# Improving a nanobody against a MarR-family regulator, substitution by substitution

The target was a DNA-binding transcriptional regulator of the MarR family from an alphaproteobacterium; the chain used may be only one domain of it. The binder was a nanobody of 118 residues. Everything here was computed: structures and rankings alike are model predictions, and nothing was tested at the bench.

Target sequence: MVPEERLIQWMEALEAYARDWDKVFEGHPHYFTQEYWYLFVGVVTSAWEGRSLTINAACQMMKTGSARTREDRLKKAVQDGYLLKVRSESDRRTTYVMPSEMLESKIRGHLERTYLRTAEAFLPHQKNGQA

Starting nanobody: QVKLEESGGGLVQAGGSLRLSCAASGSISRNTIMGWFRQAPGKEREFVADIILLINQPYYADSVKGRFTIYRDNYKNTVYLQMNSLKPEDTAVYYCNAEDYEQKKKYWGQGTQVTVSS

The predicted pose of the binder on its target:
């Protein structure tokens, strides 16, 4: 059984993760939702893995909302410069969703900061010896 | 200002191979699609192959699948088109193209002649 003190410490790390997300999108509270977390992290990590995403596949990363609502979320992210719609001439009917350089940088920074904070707090053999 | 410089064209016998190169000078983003179009005399320019640089994803026209391979240099904004099993029908001027989706700009090279003799 995990002690309550340890669970409280874990909850504080999760809150810090969420606050870091809010700070990344400071001034743009529309993006504070879990649905945009699914979308942005999913699109960025897919690109890191070398996978293309269709518009439909990107929309399916979001867990809630009608097809129109998911498309509107994606449209807003494209309008704000976070996502890009790209097309190969090979298949002019297929539009792929890619992270902009701005979004990739923001998500990379978010993940790195929160990973390192968590590692420092919860990985004992990484304490004190990791600069 | 981005400039595209093609190289590697020439004369080759049917069944032979050539490798085209396209180097982009200047700053293009990782969200760029680079690729090749070709134009034979009296015909419209047609798509050959392209690659989405960010994810290293290639695409091909049906007429070249299995014979041509597009790939990128991991350290430069350069793409290559390896053309194998060349046919006289592949004779054309090959143009490099880049579409930078961050900058919303398209670029074209000057073209390089590929001639495949019977």
């Amino acid at each position: 059984m995990v002690p309550e003190e340890r669970l409280i410490q874990w909850m504080e790390a999760l809150e810090a993760y969420a606050r870091d997300w809010d700070k990344v999108f400071e001034g743009h509270p529309h993006y504070f939702t879990q649905e945009y977390w699914y979308l942005f992290v999913g699109v960025v990590t897919s690109a890191w893995e070398g996978r293309s995403l269709t518009i439909n596949a990107a929309c399916q990363m979001m867990k809630t909302g009608s097809a129109r609502t998911r498309e509107d979320r994606l449209k807003k992210a494209v309008q704000d410069g976070y996502l890009l719609k790209v097309r190969s001439e090979s298949d002019r009917r297929t539009t792929y969703v890619m992270p902009s350089e701005m979004l990739e940088s923001k998500i990379r920074g978010h993940l790195e900061r929160t990973y390192l904070r968590t590692a420092e707090a919860f990985l004992p053999h990484q304490k004190n010896g990791q600069a | 200002q981005v400039k595209l410089e093609e190289s590697g064209g020439g004369l080759v016998q049917a069944g032979g191979s050539l490798r085209l190169s396209c180097a982009a000078s200047g700053s293009i983003s990782r969200n760029t699609i680079m690729g090749w179009f070709r134009q034979a005399p009296g015909k419209e320019r047609e798509f050959v192959a392209d690659i989405i640089l960010l994810i290293n994803q290639p695409y091909y026209a049906d007429s070249v699948k299995g014979r041509f391979t597009i790939y990128r240099d991991n350290y430069k904004n350069t793409v290559y088109l390896q053309m194998n099993s060349l046919k006289p029908e592949d004779t054309a001027v090959y143009y490099c193209n880049a579409e930078d989706y961050e900058q919303k700009k398209k670029y074209w090279g000057q073209g390089t002649q590929v001639t495949v003799s019977s």

The site on the target combined several surfaces. Leu84 to Arg87 formed a strand edge leading into a loop with Ser88, Glu89 and Ser90. Tyr96, Met98 and Pro99 lay on another strand. Ala47, at a helix end, and the loop residues Gly50 to Ser52 offered a small, partly greasy patch, while Glu101 and Glu104 gave one helix a strong negative charge.

In the starting model, CDR2 covered the greasy patch and reached Ser88 and Glu89. CDR1 lay near Glu101 and Pro99, and CDR3 ran along Lys85 to Arg87.

## CDR2 on the Ala47 and Met98 patch

The first mutant carried two CDR2 substitutions, Asp50Tyr and Ile55Leu. Asp50 had hydrogen-bonded through its side chain to Ser88 and to the backbone of Glu89, while Ile55 packed against Ala47, Gly50, Ser52 and Met98. The pair ranked far lower, so the starting design was kept. The model could not settle on a pose, which leaves no new contacts to read. Tyr50 replaced a small charged group with a bulky ring, a plausible cause, but the two changes were never separated.

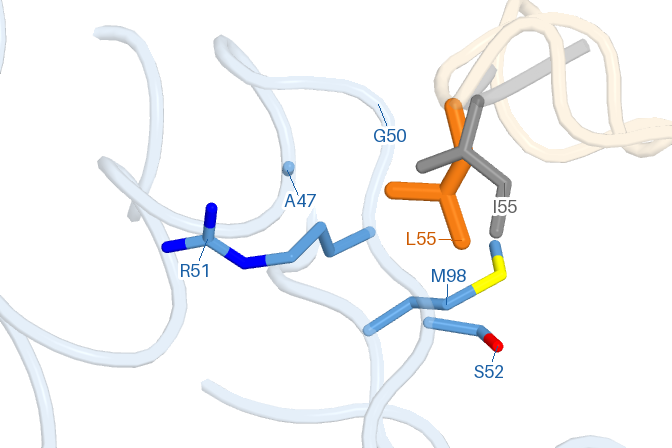
Close-up of Ile55Leu near target residues Ala47, Gly50, Arg51, Ser52 and Met98, with the old side chain gray, the new one orange and the target blue. Throughout, dashed lines are the polar contacts of just the one model drawn; the discussion ignores those that don't recur across predictions.

Next came Ile55Val alone, starting from the same contacts at position 55. This mutant ranked higher and became the best design so far. Val55 kept every neighbor of Ile55 and added Arg51, while the adjacent Leu54 now packed on Ala47 too. Probably the slightly smaller side chain, still greasy, suited this shallow patch better.

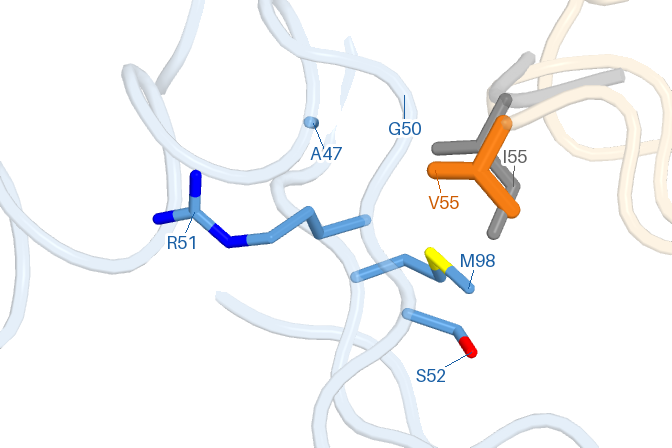
Close-up of Ile55Val near target residues Ala47, Gly50, Arg51, Ser52 and Met98.

Val55Thr then tested polarity at almost the same size. Val55 had been packing on Ala47, Gly50, Arg51, Ser52 and Met98. The mutant ranked lower, and Val55 stayed. Thr55 gained a hydrogen bond to Ser52 but no longer packed on Arg51 or Ser52, and elsewhere Asp50 lost its bond to the Glu89 backbone and Tyr59 its bond to Tyr96. One new polar contact apparently did not repay those losses.

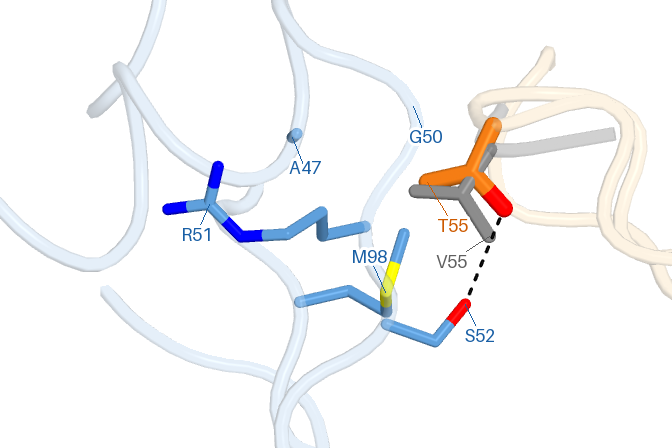
Close-up of Val55Thr near target residues Ala47, Gly50, Arg51, Ser52 and Met98.

One position earlier, Leu54 sat on Ala47, Met98 and Pro99, and Leu54Trp put a large aromatic ring there. It ranked higher and was carried forward as the new best design. Trp54 held all three neighbors and extended to Glu104. Arg30, in CDR1, now formed salt bridges with Glu101 and Glu104, although Ile52 gave up its packing on Met98 and Val55 its packing on Ser52. The larger greasy surface is the likeliest benefit, perhaps helped by Arg30.

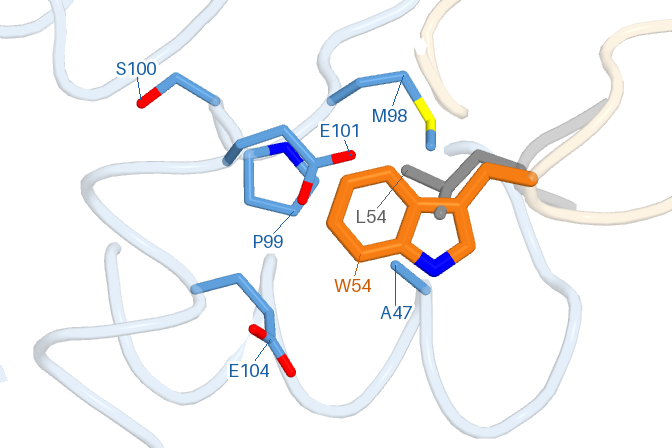
Close-up of Leu54Trp near target residues Ala47, Met98, Pro99, Ser100, Glu101 and Glu104.

## CDR1 at its edge, and Trp54 revisited

A double mutant in CDR1 combined Ser29Gln with Ile33Asp. Ser29 only grazed Glu101, and Ile33 made light contact with Val86, Arg87 and Ser88. Together they ranked far lower, and the best design so far was unchanged. No reliable pose emerged. Putting a charged Asp33 beside Val86 looks unfavorable, though the pair cannot show which substitution did the damage.

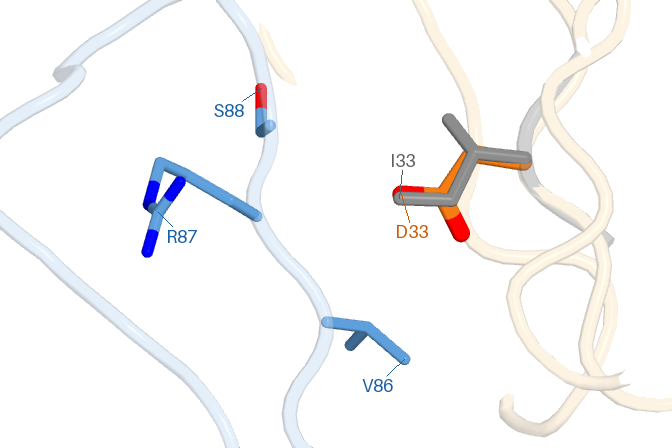
Close-up of Ile33Asp, laid onto the earlier design's pose, near target residues Val86, Arg87 and Ser88.

Ser29Pro was then tried by itself, at that same light contact with Glu101. It ranked level with the best design so far, which was retained. Pro29 grazed Glu101 just as Ser29 had. Around it, Arg30 packed on Glu104 but came near the like-charged Arg108 of the target, Val55 regained Ser52, and Tyr59 lost a hydrogen bond to Ser52. Glu102 also moved out of its close approach to Glu101. These mixed shifts offer no clear reason for the tie.

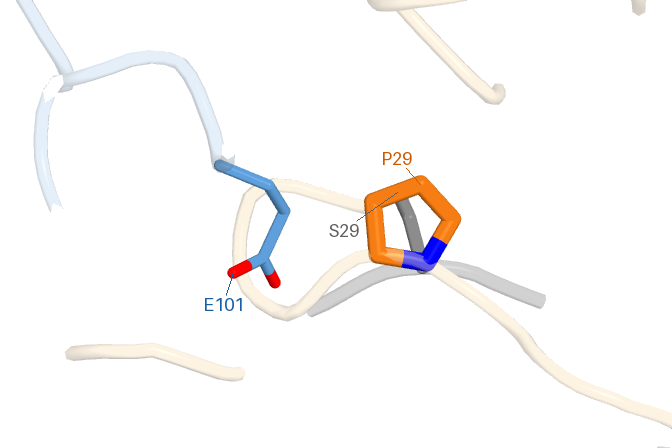
Close-up of Ser29Pro near target residue Glu101.

Trp54Ala cut back the ring that had been packing on Ala47, Met98, Pro99 and Glu104. The mutant ranked lower, so Trp54 remained. Ala54 merely grazed Ala47 and Met98, and Arg30 lost its salt bridge with Glu101. The simplest inference is that too little greasy surface was left.

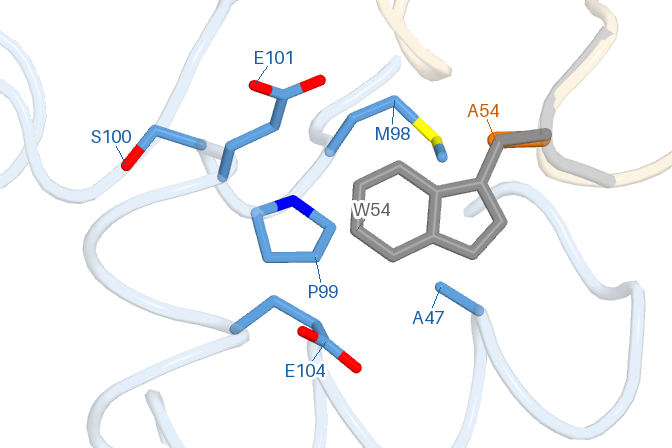
Close-up of Trp54Ala near target residues Ala47, Met98, Pro99, Ser100, Glu101 and Glu104.

## CDR3 along the strand, CDR1 beside the acidic helix

In CDR3, Tyr101Leu and Glu102Ile were made together. Tyr101 packed on Lys85 and Val86, and its side chain hydrogen-bonded to the backbone of Arg87. Glu102 touched Leu84, Ser100 and Glu101 and bonded to the Glu101 backbone, despite sitting near that residue's like charge. The mutant ranked far lower and was dropped, with no dependable pose. Neither Leu nor Ile has a side chain able to hydrogen-bond, so losing those polar links may explain the fall, but the share of each is unknown.

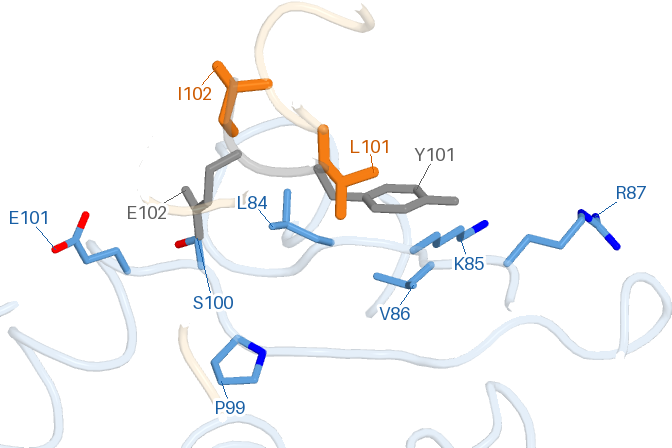
Close-up of Tyr101Leu and Glu102Ile near target residues Leu84, Lys85, Val86, Arg87, Pro99, Ser100 and Glu101.

The next mutant changed two CDR1 neighbors, Arg30Tyr and Asn31Arg. Arg30 packed on Glu101 and formed salt bridges with Glu101 and Glu104; Asn31 packed on Leu84 and hydrogen-bonded to the backbone of Pro99. This pair, too, ranked far lower, leaving the best design so far in place. The pose was again unresolved. Tyr30 could not supply the positive charge facing the two glutamates, a likely part of the problem, though Asn31Arg may have contributed.

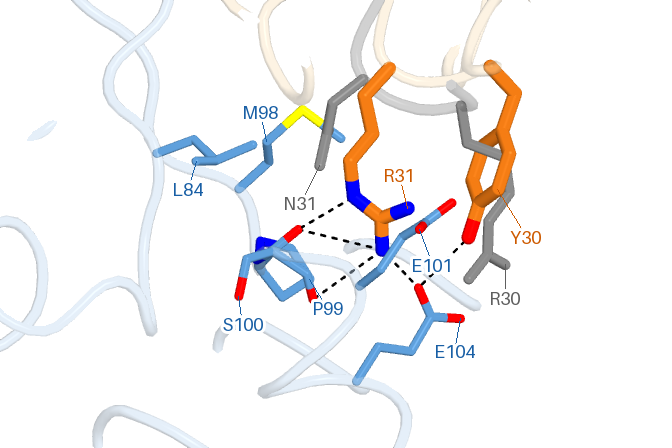
Close-up of Arg30Tyr and Asn31Arg near target residues Leu84, Met98, Pro99, Ser100, Glu101 and Glu104.

## Asp50 and the tip of CDR2

Ser29Asn and Asp50Asn were combined next. Ser29 still just grazed Glu101, while Asp50 held Ser88 and the backbone of Glu89 with hydrogen bonds. The result ranked far lower, and both original residues stayed. Asn29 made no lasting contact, and Asn50 only skimmed Ser88 and Glu89, its hydrogen bonds gone. Asn is close to Asp in size but uncharged, so the missing negative charge may matter; the pairing keeps that tentative.

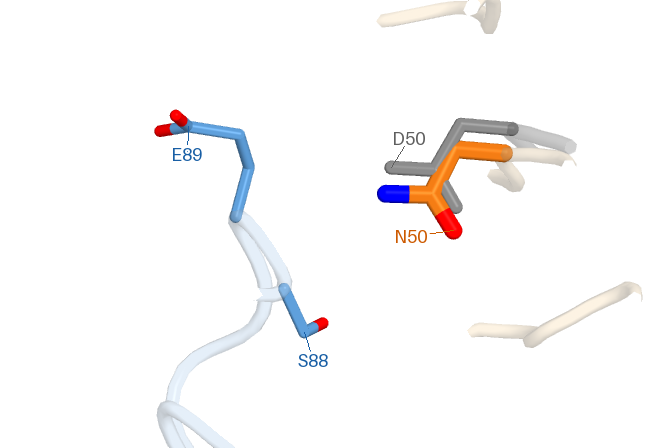
Close-up of Asp50Asn near target residues Ser88 and Glu89.

Trp54Gly went further than alanine, removing the whole side chain from the ring's place on Ala47, Met98, Pro99 and Glu104. It ranked far lower, and Trp54 was kept. Gly54 only skimmed Ala47, and Arg30 lost its salt bridges with both Glu101 and Glu104. With no side chain at all, the patch was probably left almost uncovered.

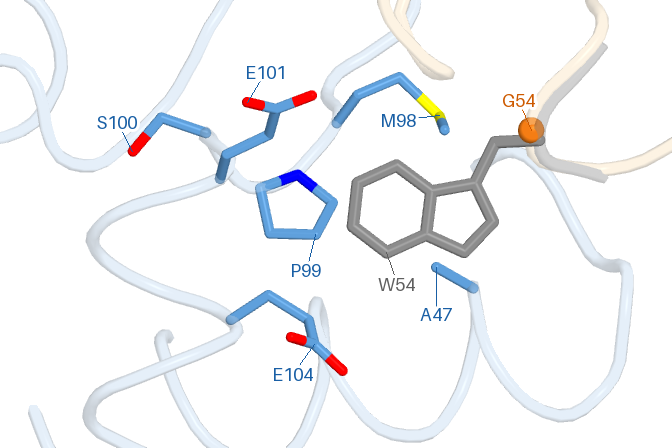
Close-up of Trp54Gly near target residues Ala47, Met98, Pro99, Ser100, Glu101 and Glu104.

## The Glu89 corner and the Val86 strand

Ile33Val in CDR1 was paired with Glu99Arg in CDR3. Ile33 lightly touched Val86, Arg87 and Ser88, and Glu99 had no lasting contact with the target. The mutant ranked higher and became the best design so far. Arg99 packed on Glu89 and formed a salt bridge with it, Val33 kept light contact with Val86 and Arg87, and Ile52 now packed on Val86. Opposite charges meeting at Glu89 are the likeliest source of the gain, but Ile33Val was not tested apart.

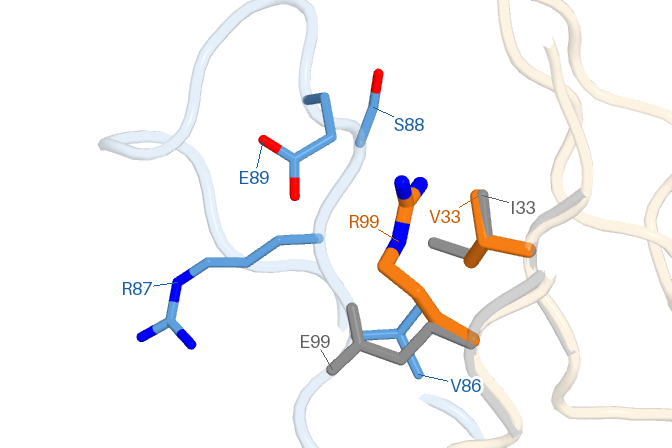
Close-up of Ile33Val and Glu99Arg near target residues Val86, Arg87, Ser88 and Glu89.

Ile52Thr probed the CDR2 residue packed on Val86 and Tyr96. This mutant ranked lower, and Ile52 stayed. Thr52 made no lasting contact, and Arg30 lost its packing and salt bridge with Glu101. A smaller, more polar side chain probably suited this greasy spot poorly.

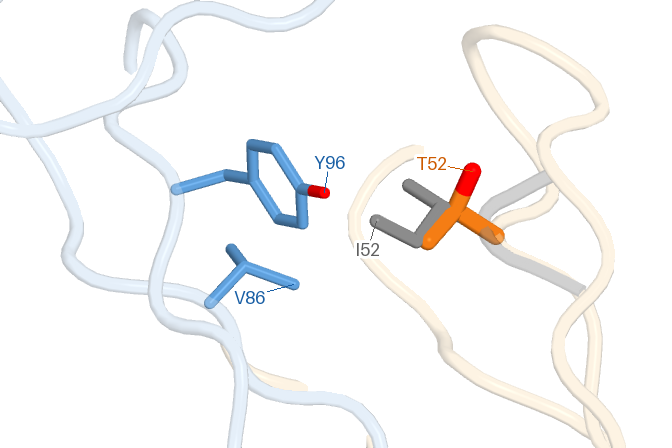
Close-up of Ile52Thr near target residues Val86 and Tyr96.

## CDR1 once more

Asn31Tyr was joined by Gln57Ala in CDR2. Asn31 packed on Leu84 and bonded to the Pro99 backbone; Gln57 only brushed Ser52. The mutant ranked far lower and was not carried forward. Yet Tyr31 kept both of those contacts and added packing on Met98 and Pro99. Ala57 lost touch with the target, and Arg30 lost all its links to Glu101. The bulk of Tyr31 may have displaced Arg30, but that is only a guess from a double change.

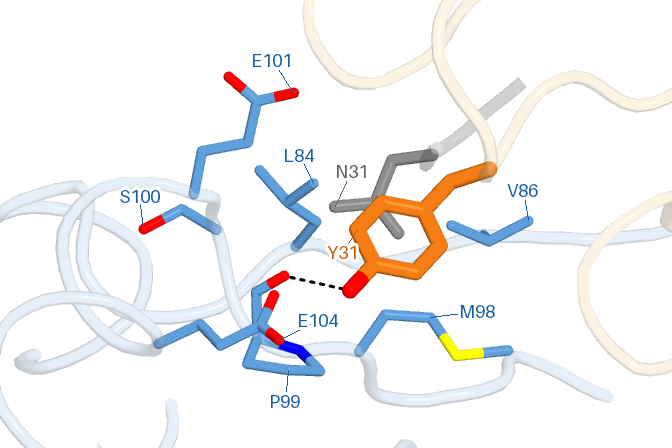
Close-up of Asn31Tyr near target residues Leu84, Val86, Met98, Pro99, Ser100, Glu101 and Glu104.

Ser29Gly removed the small side chain that grazed Glu101. The mutant ranked level, and Ser29 was kept. Gly29 had no lasting contact, and Arg30 lost its backbone hydrogen bond to Glu101 and its packing there. Why those losses cost nothing in the ranking is not clear from the contacts.

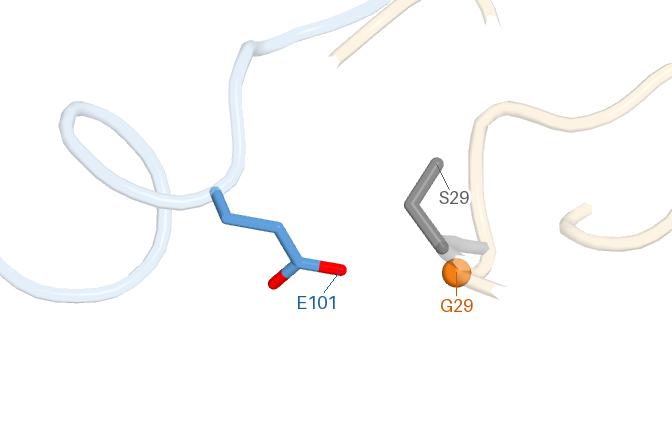
Close-up of Ser29Gly near target residue Glu101.

Ile28Leu swapped one greasy residue for another at a CDR1 position without lasting target contact. It also ranked level, so the best design so far stood. Leu28 touched nothing on the target either, which fits the lack of change.

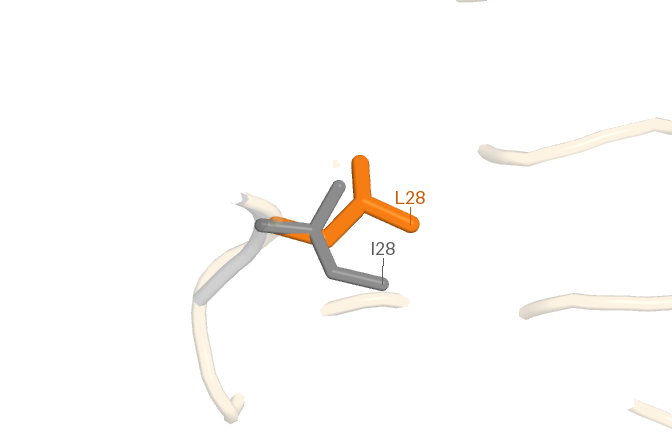
Close-up of Ile28Leu, where no target residue is close enough to be drawn.

The overall best was therefore the mutant that brought in Ile33Val and Glu99Arg, on top of Ile55Val and Leu54Trp. It ranked far higher than the starting design, with a confident predicted interface.

Final nanobody: QVKLEESGGGLVQAGGSLRLSCAASGSISRNTVMGWFRQAPGKEREFVADIILWVNQPYYADSVKGRFTIYRDNYKNTVYLQMNSLKPEDTAVYYCNARDYEQKKKYWGQGTQVTVSS

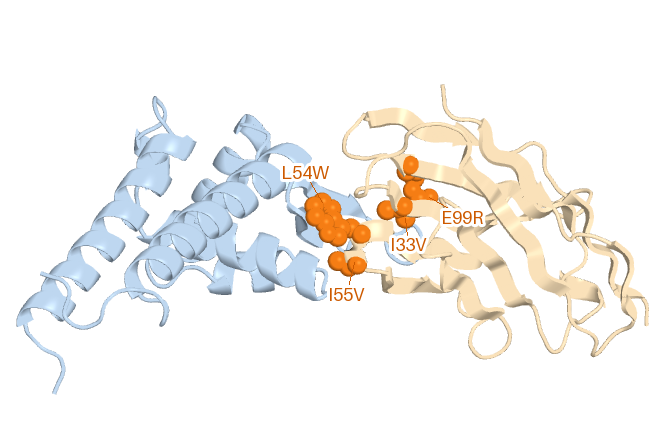
The whole final complex, with the target pale blue, the binder pale orange and the side chains that differ from the start shown as orange spheres.

## What this target wants from a binder

The predictions favor a greasy CDR2 on the Ala47, Met98 and Pro99 patch. Position 54 wants a large aromatic: Trp ranked above Leu, while Ala and Gly fell behind Trp. Position 55 wants compact and nonpolar, with Val ahead of both Ile and Thr. Position 52 should stay greasy against Val86 and Tyr96.

Charge matters around that core. Arg99 opposite Glu89 and Arg30 near Glu101 and Glu104 both look favorable, though neither was isolated. Asp50 seems worth keeping for Ser88 and the Glu89 backbone, since both pairs that replaced it ranked far lower. Asn31, Tyr101 and Glu102 deserve the same caution, also on evidence from paired changes only.

Positions 28 and 29 look more tolerant: Leu28, Pro29 and Gly29 made no difference, although Gln29 and Asn29 appeared only in pairs that fell. Above all, avoid shrinking Trp54, putting polar groups at 52 or 55, or judging a substitution by its added contacts alone.